The target was an extracellular endo-alpha-(1->5)-L-arabinanase C-terminal domain-containing protein from Gammaproteobacteria, or possibly one domain of it: MKKALTILLSMLLAGIAHGADLSSASLSGKWTFTHMILDGEKTVPVNLGMEFLPSGEVVNYSRAGKEKNRGNYVIDQGVITYTDKRGPQRWEVKQFDGDTLIVDHKGAEMFFTRP

The starting binder was a 126-residue nanobody: QVQLVESGGGLVQAGDSLRLSCAASGRTLNIYAMAWFRQAPGKEREFVAAIEWIGGDTYYADSVRGRFTISKDNAKNTVNLRMNSLKSEDTAIYYCAAILDPFSGGTDDPDGVDYWGQGTQVTVSS

Structure prediction before any mutation:
């Protein structure tokens, strides 16, 4: 078997696992939910703290910095499914570079940045 | 700051219908959801209905499901509660509520509310 075919298959598997750039590991840690864009209009900055845990939990913080509640998240092929008492929310990832996360939720773009 | 003003309360007979309105002003682009809560004398404030500003999904307490309808008008920054088949048990002060973020564990928790209105009295006589 040619060496190039083996490399291509390995890169295809790594490319399929390129969602590993968006993974529980790469998403883990503290984030700030800054604002949304809804119907082409940017909301006033909200700046709410949250923390994605390797366990699959999301810790949401009050403006005072205290834990408010927890949700859960699952990542699958460019979609984050966030679940809390309200049920699952589907977040379609538009951009992720490790320090910026932009998702679409029901036609609104939600913006997250590292602190 | 968001300010919420309720209107439409009053005295009605059991079986009647009533429509409450809530006008939101101030920094309203931050609103994720609007809700109605109510408080009868000597009782805790309880959830009635909510509507998400994005997408328009609605939620109802079991005690009002099928009788009450929540709706919104994004252009006017208002939320409405149409209350049909009113019962004496519906007698309460009704509060409009604004919820600013999608990560509150549920719209049915008064501790998750960011802004409250002043309330409007609904009294249902038999």
């Amino acid at each position: 078997m040619k060496k190039a075919l083996t490399i291509l298959l390995s890169m295809l598997l790594a490319g399929i696992a390129h969602g590993a750039d968006l993974s529980s590991a790469s998403l883990s840690g503290k984030w700030t939910f800054t604002h949304m864009i809804l119907d082409g209009e940017k909301t006033v900055p909200v700046n709410l703290g949250m923390e994605f845990l390797p366990s699959g939990e999301v810790v949401n913080y009050s403006r005072a910095g205290k834990e408010k509640n927890r949700g859960n998240y699952v990542i699958d092929q460019g979609v984050i499914t966030y679940t809390d008492k309200r049920g699952p929310q589907r977040w379609e990832v538009k951009q992720f570079d490790g320090d910026t996360l932009i998702v679409d939720h029901k036609g609104a773009e939600m913006f997250f940045t590292r602190p | 700051q968001v300010q919420l003003v309720e209107s439409g309360g009053g005295l009605v007979q059991a079986g009647d219908s009533l429509r409450l309105s809530c006008a939101a002003s101030g920094r309203t682009l931050n609103i994720y959801a609007m809700a109605w809560f109510r408080q009868a004398p000597g009782k805790e404030r309880e959830f009635v209905a909510a509507i998400e500003w994005i997408g328009g999904d609605t939620y109802y307490a079991d005690s009002v499901r099928g009788r009450f309808t929540i709706s919104k008008d994004n252009a006017k920054n208002t939320v409405n509660l149409r209350m049909n088949s009113l019962k004496s048990e519906d007698t309460a002060i009704y509060y409009c509520a604004a919820i600013l973020d999608p990560f509150s564990g549920g719209t049915d928790d008064p501790d998750g509310v960011d802004y409250w209105g002043q309330g409007t009295q609904v009294t249902v006589s038999s």

Residues are numbered sequentially along each chain, not by an antibody scheme. All structures and binding effects came from calculation rather than experiment.

The site spanned several target strands and neighbouring loops. Binder F103, in CDR3, sat in a largely hydrophobic pocket formed by target F33, M50, N60, Y82, W91 and F112, while binder D101 paired with target K68. In CDR2, E52 and D57 formed salt bridges with target K106, and CDR1 lay against target T43 and V44. Each mutant was made from, and compared with, the best design so far.

The CDR3 mutant D101L+F103S was a poorer predicted binder. It could not be placed reliably on the target. Losing the salt bridge to target K68, leaving only a small serine for the pocket, or both could have been responsible.

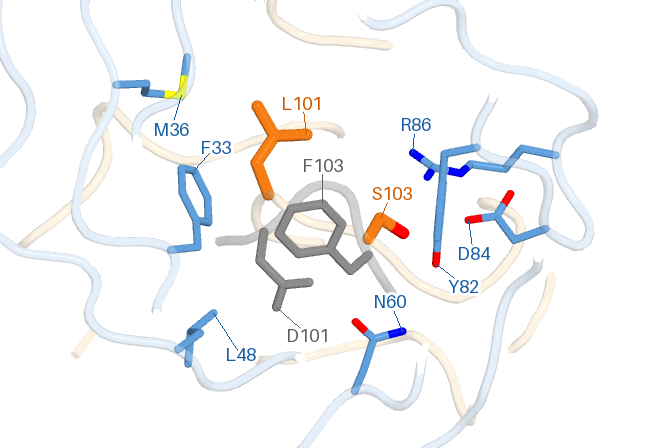
D101L+F103S near target F33, L48 and Y82, with old side chains gray, new ones orange and target residues blue. Dashes in these pictures mark polar contacts in a single prediction; the text goes by what most predictions agree on, which may be fewer bonds.

With E52L+Y59E in CDR2, predicted binding was unchanged. The salt bridge from E52 to target K106 disappeared, as did the tyrosine's light contact with target R86, suggesting that neither was essential.

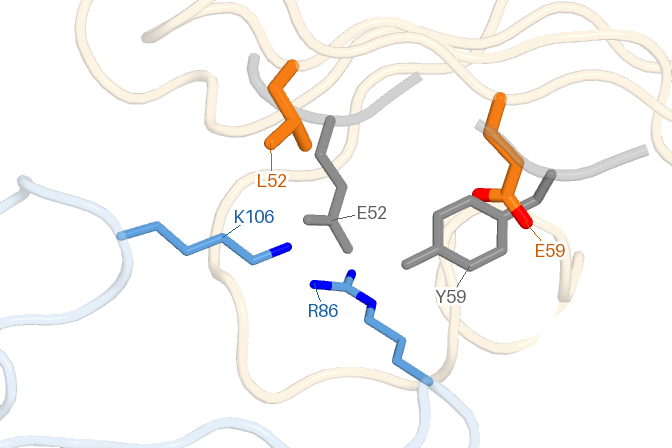
E52L+Y59E with target R86 and K106.

The CDR1 swap L29S was predicted to be neutral. Leucine had rested against target T43, whereas serine only grazed T43 and V44, so that packing apparently contributed little.

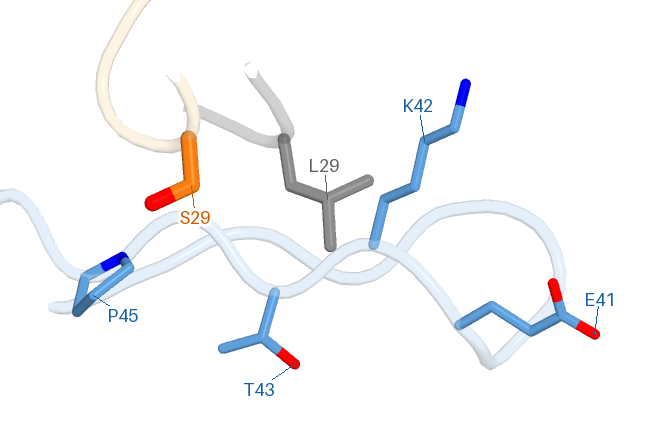
L29S beside target E41, K42, T43 and P45.

Y32F+D57P, in CDR1 and CDR2, left predicted binding about the same. Position 32 kept only a faint contact with target R86, and both salt bridges to target K106 were lost. Exposed ion pairs often add little, because water competes for the charges.

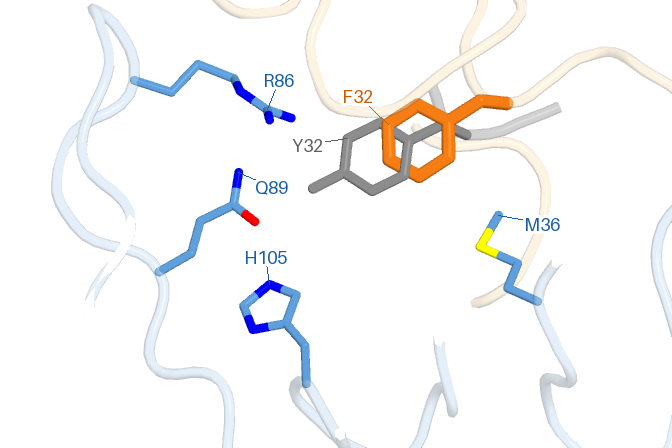
Y32F among target M36, R86, Q89 and H105.

R27F, in CDR1, improved the modelled interface. Both side chains merely brushed target V44. Elsewhere, binder D101 gained packing against target F33 but lost its salt bridge, and binder N30 stopped packing against target V44. These contacts did not readily explain the gain. The mutant became the best design so far.

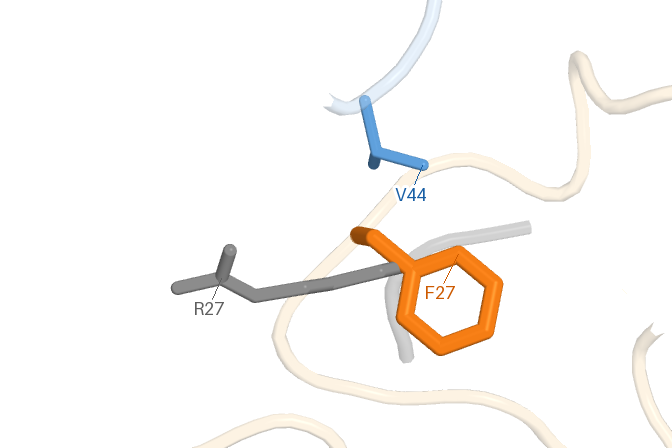
R27F next to target V44.

Predicted binding was reduced by P102T+T107S in CDR3. Proline had lain against target F33, its backbone hydrogen-bonded to target R86 and Q89, while T107 had scarcely reached R86. No dependable binding mode remained. Proline's rigidity may have shaped the loop, although the swaps were not tested separately.

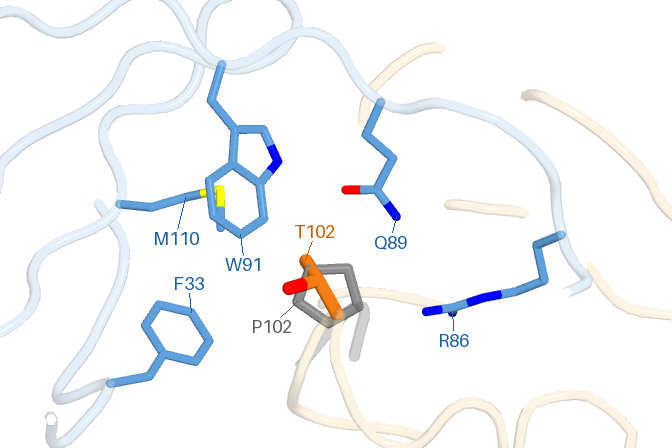
P102T with target F33, R86, Q89 and W91.

The CDR3 pair G105R+G112N was predicted to be neutral. Arginine only skimmed target N69, Y82, D84 and K85, and asparagine packed against target K68. Binder E52 switched its salt bridge from target K106 to R86, while binder P102 lost its hydrogen bond to R86. Gains and losses may have cancelled.

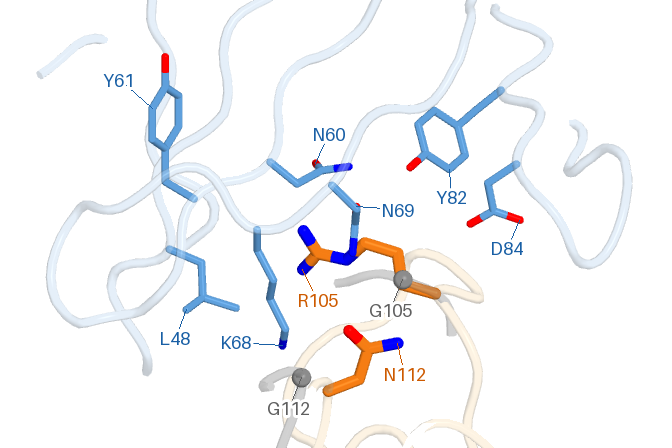
G105R+G112N near target K68, N69, Y82 and D84.

F103R was predicted to be deleterious, and gave no reliable placement. Phenylalanine had been surrounded by the target's aromatic and methionine side chains. Burying a charge there would probably cost arginine its hydration without supplying an acidic partner.

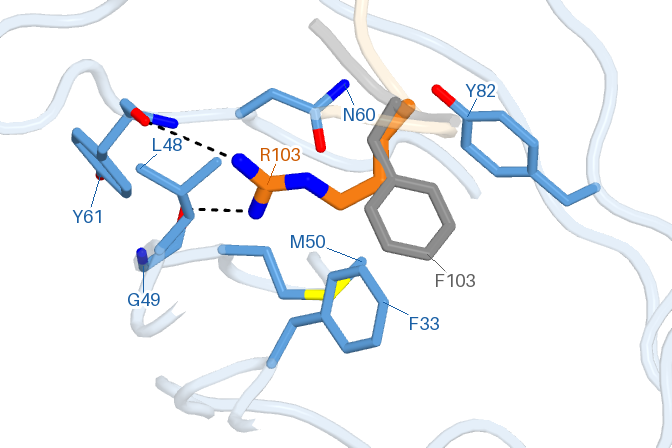
F103R with target F33, L48, M50 and Y82.

The modelled interface deteriorated with Y32R+L100M, in CDR1 and CDR3. Tyrosine had packed against and hydrogen-bonded to target R86, while leucine had lightly touched target M36, V46 and R63. The mutant's position was uncertain. Repulsion between the new arginine and target R86 was plausible, but methionine could also have contributed.

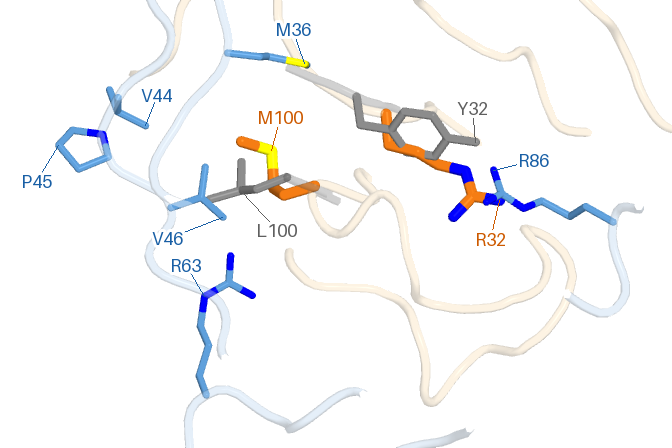
Y32R+L100M near target M36, V46, R63 and R86.

F103I+G105F, in CDR3, was a better predicted binder. Isoleucine kept the pocket occupied by a hydrophobic group, contacting target F33, L48, M50, N60, Y82 and W91. Where glycine had hardly met the target, F105 packed against target R86 and made a backbone hydrogen bond to it. Aromatic rings suit arginine's flat charged group, though either swap might have supplied the gain. Both were carried forward.

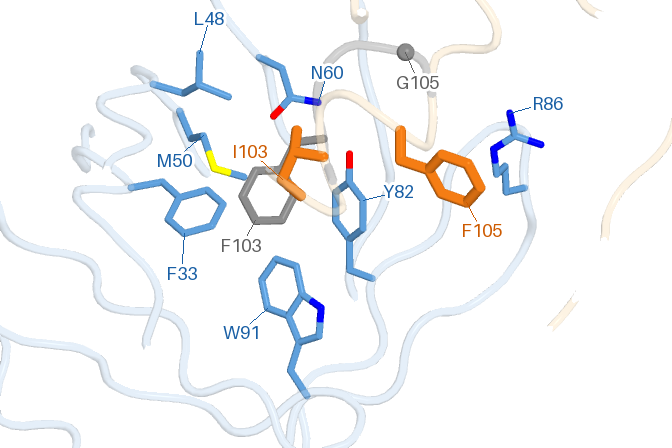
F103I+G105F with target F33, M50, Y82, R86 and W91.

N30S+I31V, in CDR1, greatly reduced predicted binding. Serine lost asparagine's packing against target L38 and K42, while valine, unlike isoleucine, engaged target L38 and T43. The nanobody shifted, and its Y32 lost a hydrogen bond to target H105. Even these modest truncations seemed to disturb how the loops were seated.

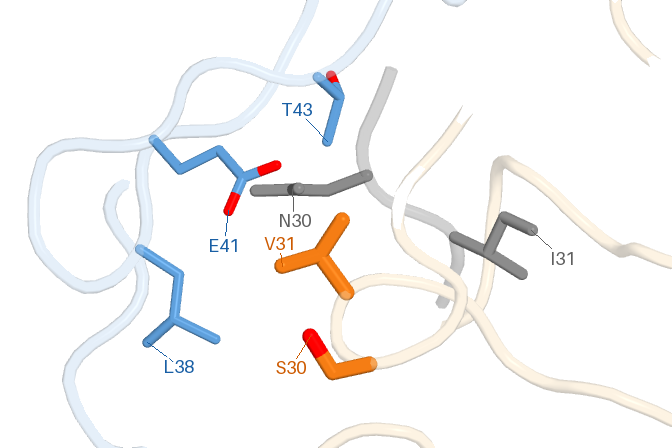
N30S+I31V near target L38, E41 and T43, with the old binder superimposed on the new pose.

In CDR3, F105Q+G106Q was predicted to be strongly deleterious. The glutamines added hydrogen bonds to target R86 and D84, respectively. However, binder D108 lost its salt bridge to target R86, and binder I103 and N30 lost packing against target Y82 and K42. The new polar contacts apparently could not repay these losses.

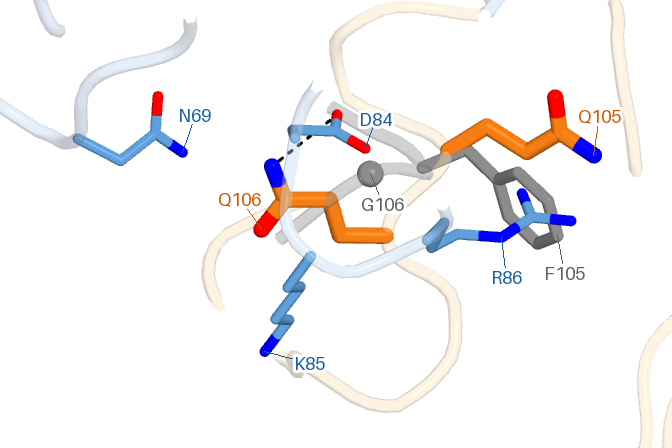
F105Q+G106Q beside target N69, D84, K85 and R86.

I54S+G106F, in CDR2 and CDR3, gave a poorer predicted binder. Two marginal contacts became firmer, with serine hydrogen-bonding to target K106 and phenylalanine lying against target K85. Yet the nanobody moved, and although CDR1 found new partners, binder N30, Y32 and D101 lost contacts with target K42, H105 and F33. Bulk at position 106 may have forced the shift.

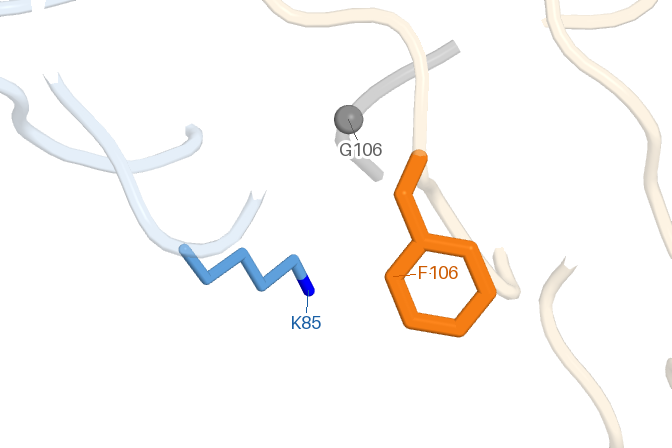
G106F beside target K85, with the old binder superimposed on the new pose.

With Y32W+D101N, in CDR1 and CDR3, the modelled interface improved greatly. Tryptophan exchanged tyrosine's hydrogen bond to target H105 for packing against H105 and K106. Asparagine retained contact with target F33 and V46 and added M36. A broader ring and an uncharged residue beside a nonpolar surface could each have helped. Both swaps joined the best design so far.

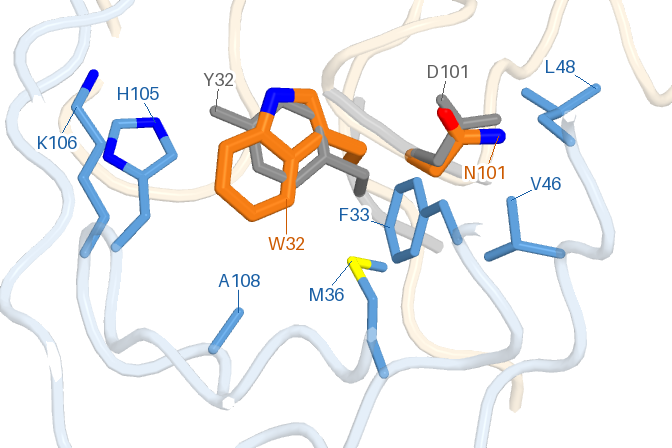
Y32W+D101N with target F33, M36, V46, H105 and K106.

N30S+G106L, in CDR1 and CDR3, was a much poorer predicted binder. Serine still reached target L38 but no longer K42. Leucine packed against target N69, and the contacts around target R86 rearranged, breaking its salt bridge with binder D108. Either swap could have caused the decline.

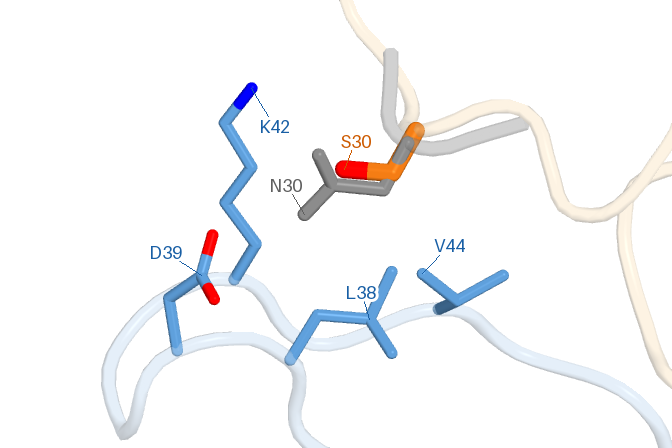
N30S among target L38, D39, K42 and V44.

W32Y+F105L reduced predicted binding. Tyrosine recovered its hydrogen bond to target H105 but lacked tryptophan's packing. Leucine kept the backbone hydrogen bond to target R86 without lying against that residue. Together, the swaps suggested that broad aromatic contact mattered at one or both positions.

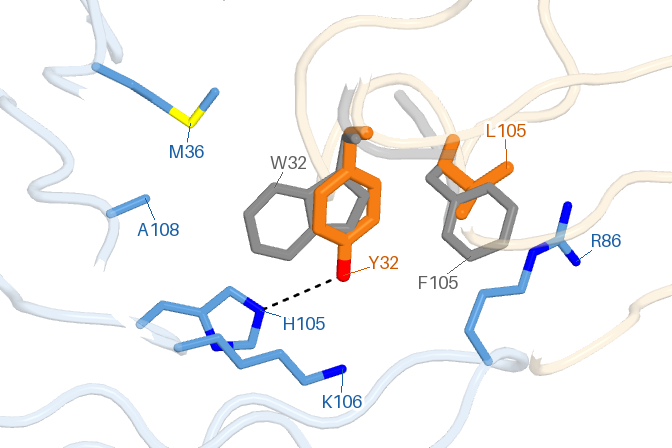
W32Y+F105L near target R86, H105 and K106.

The single swap F105Y was predicted to be highly deleterious. Phenylalanine had rested on target R86, but with tyrosine no trustworthy complex emerged. The added hydroxyl may have been hard to accommodate, although no contacts were available to show why.

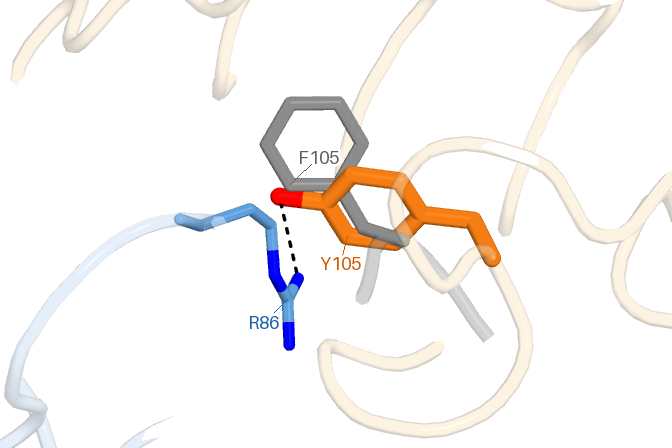
F105Y beside target R86.

The best design overall, a much better predicted binder than the start, carried R27F+Y32W+D101N+F103I+G105F: QVQLVESGGGLVQAGDSLRLSCAASGFTLNIWAMAWFRQAPGKEREFVAAIEWIGGDTYYADSVRGRFTISKDNAKNTVNLRMNSLKSEDTAIYYCAAILNPISFGTDDPDGVDYWGQGTQVTVSS

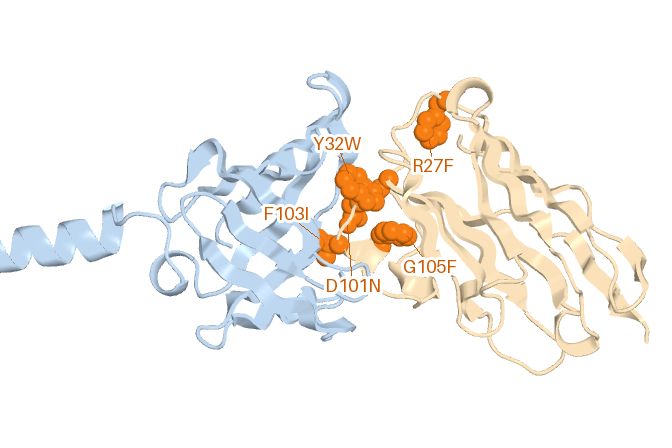
The whole final complex, with the target pale blue, the binder pale orange and the swapped side chains as orange spheres.

In this confidently modelled complex, CDR3 carried most of the interface. The predictions favored a hydrophobic residue at binder position 103 for the pocket around target F33, M50, Y82 and W91, preceded by uncharged N101 and rigid P102. They also favored phenylalanine at binder position 105 against target R86, and tryptophan at 32 against target H105 and K106. Most of these preferences came from paired swaps, whereas F27 helped alone, for unclear reasons. Acidic binder residues complemented the basic rim, with D108 meeting target K85 and R86, and D109 and D111 meeting target K68.

The predictions argued against arginine at binder position 103 and tyrosine at 105. They also favored retaining binder N30 and G106, since every mutant that shortened the former or enlarged the latter fared worse, though always with a second swap present. Extra hydrogen bonds brought no predicted benefit in mutants that gave up established packing.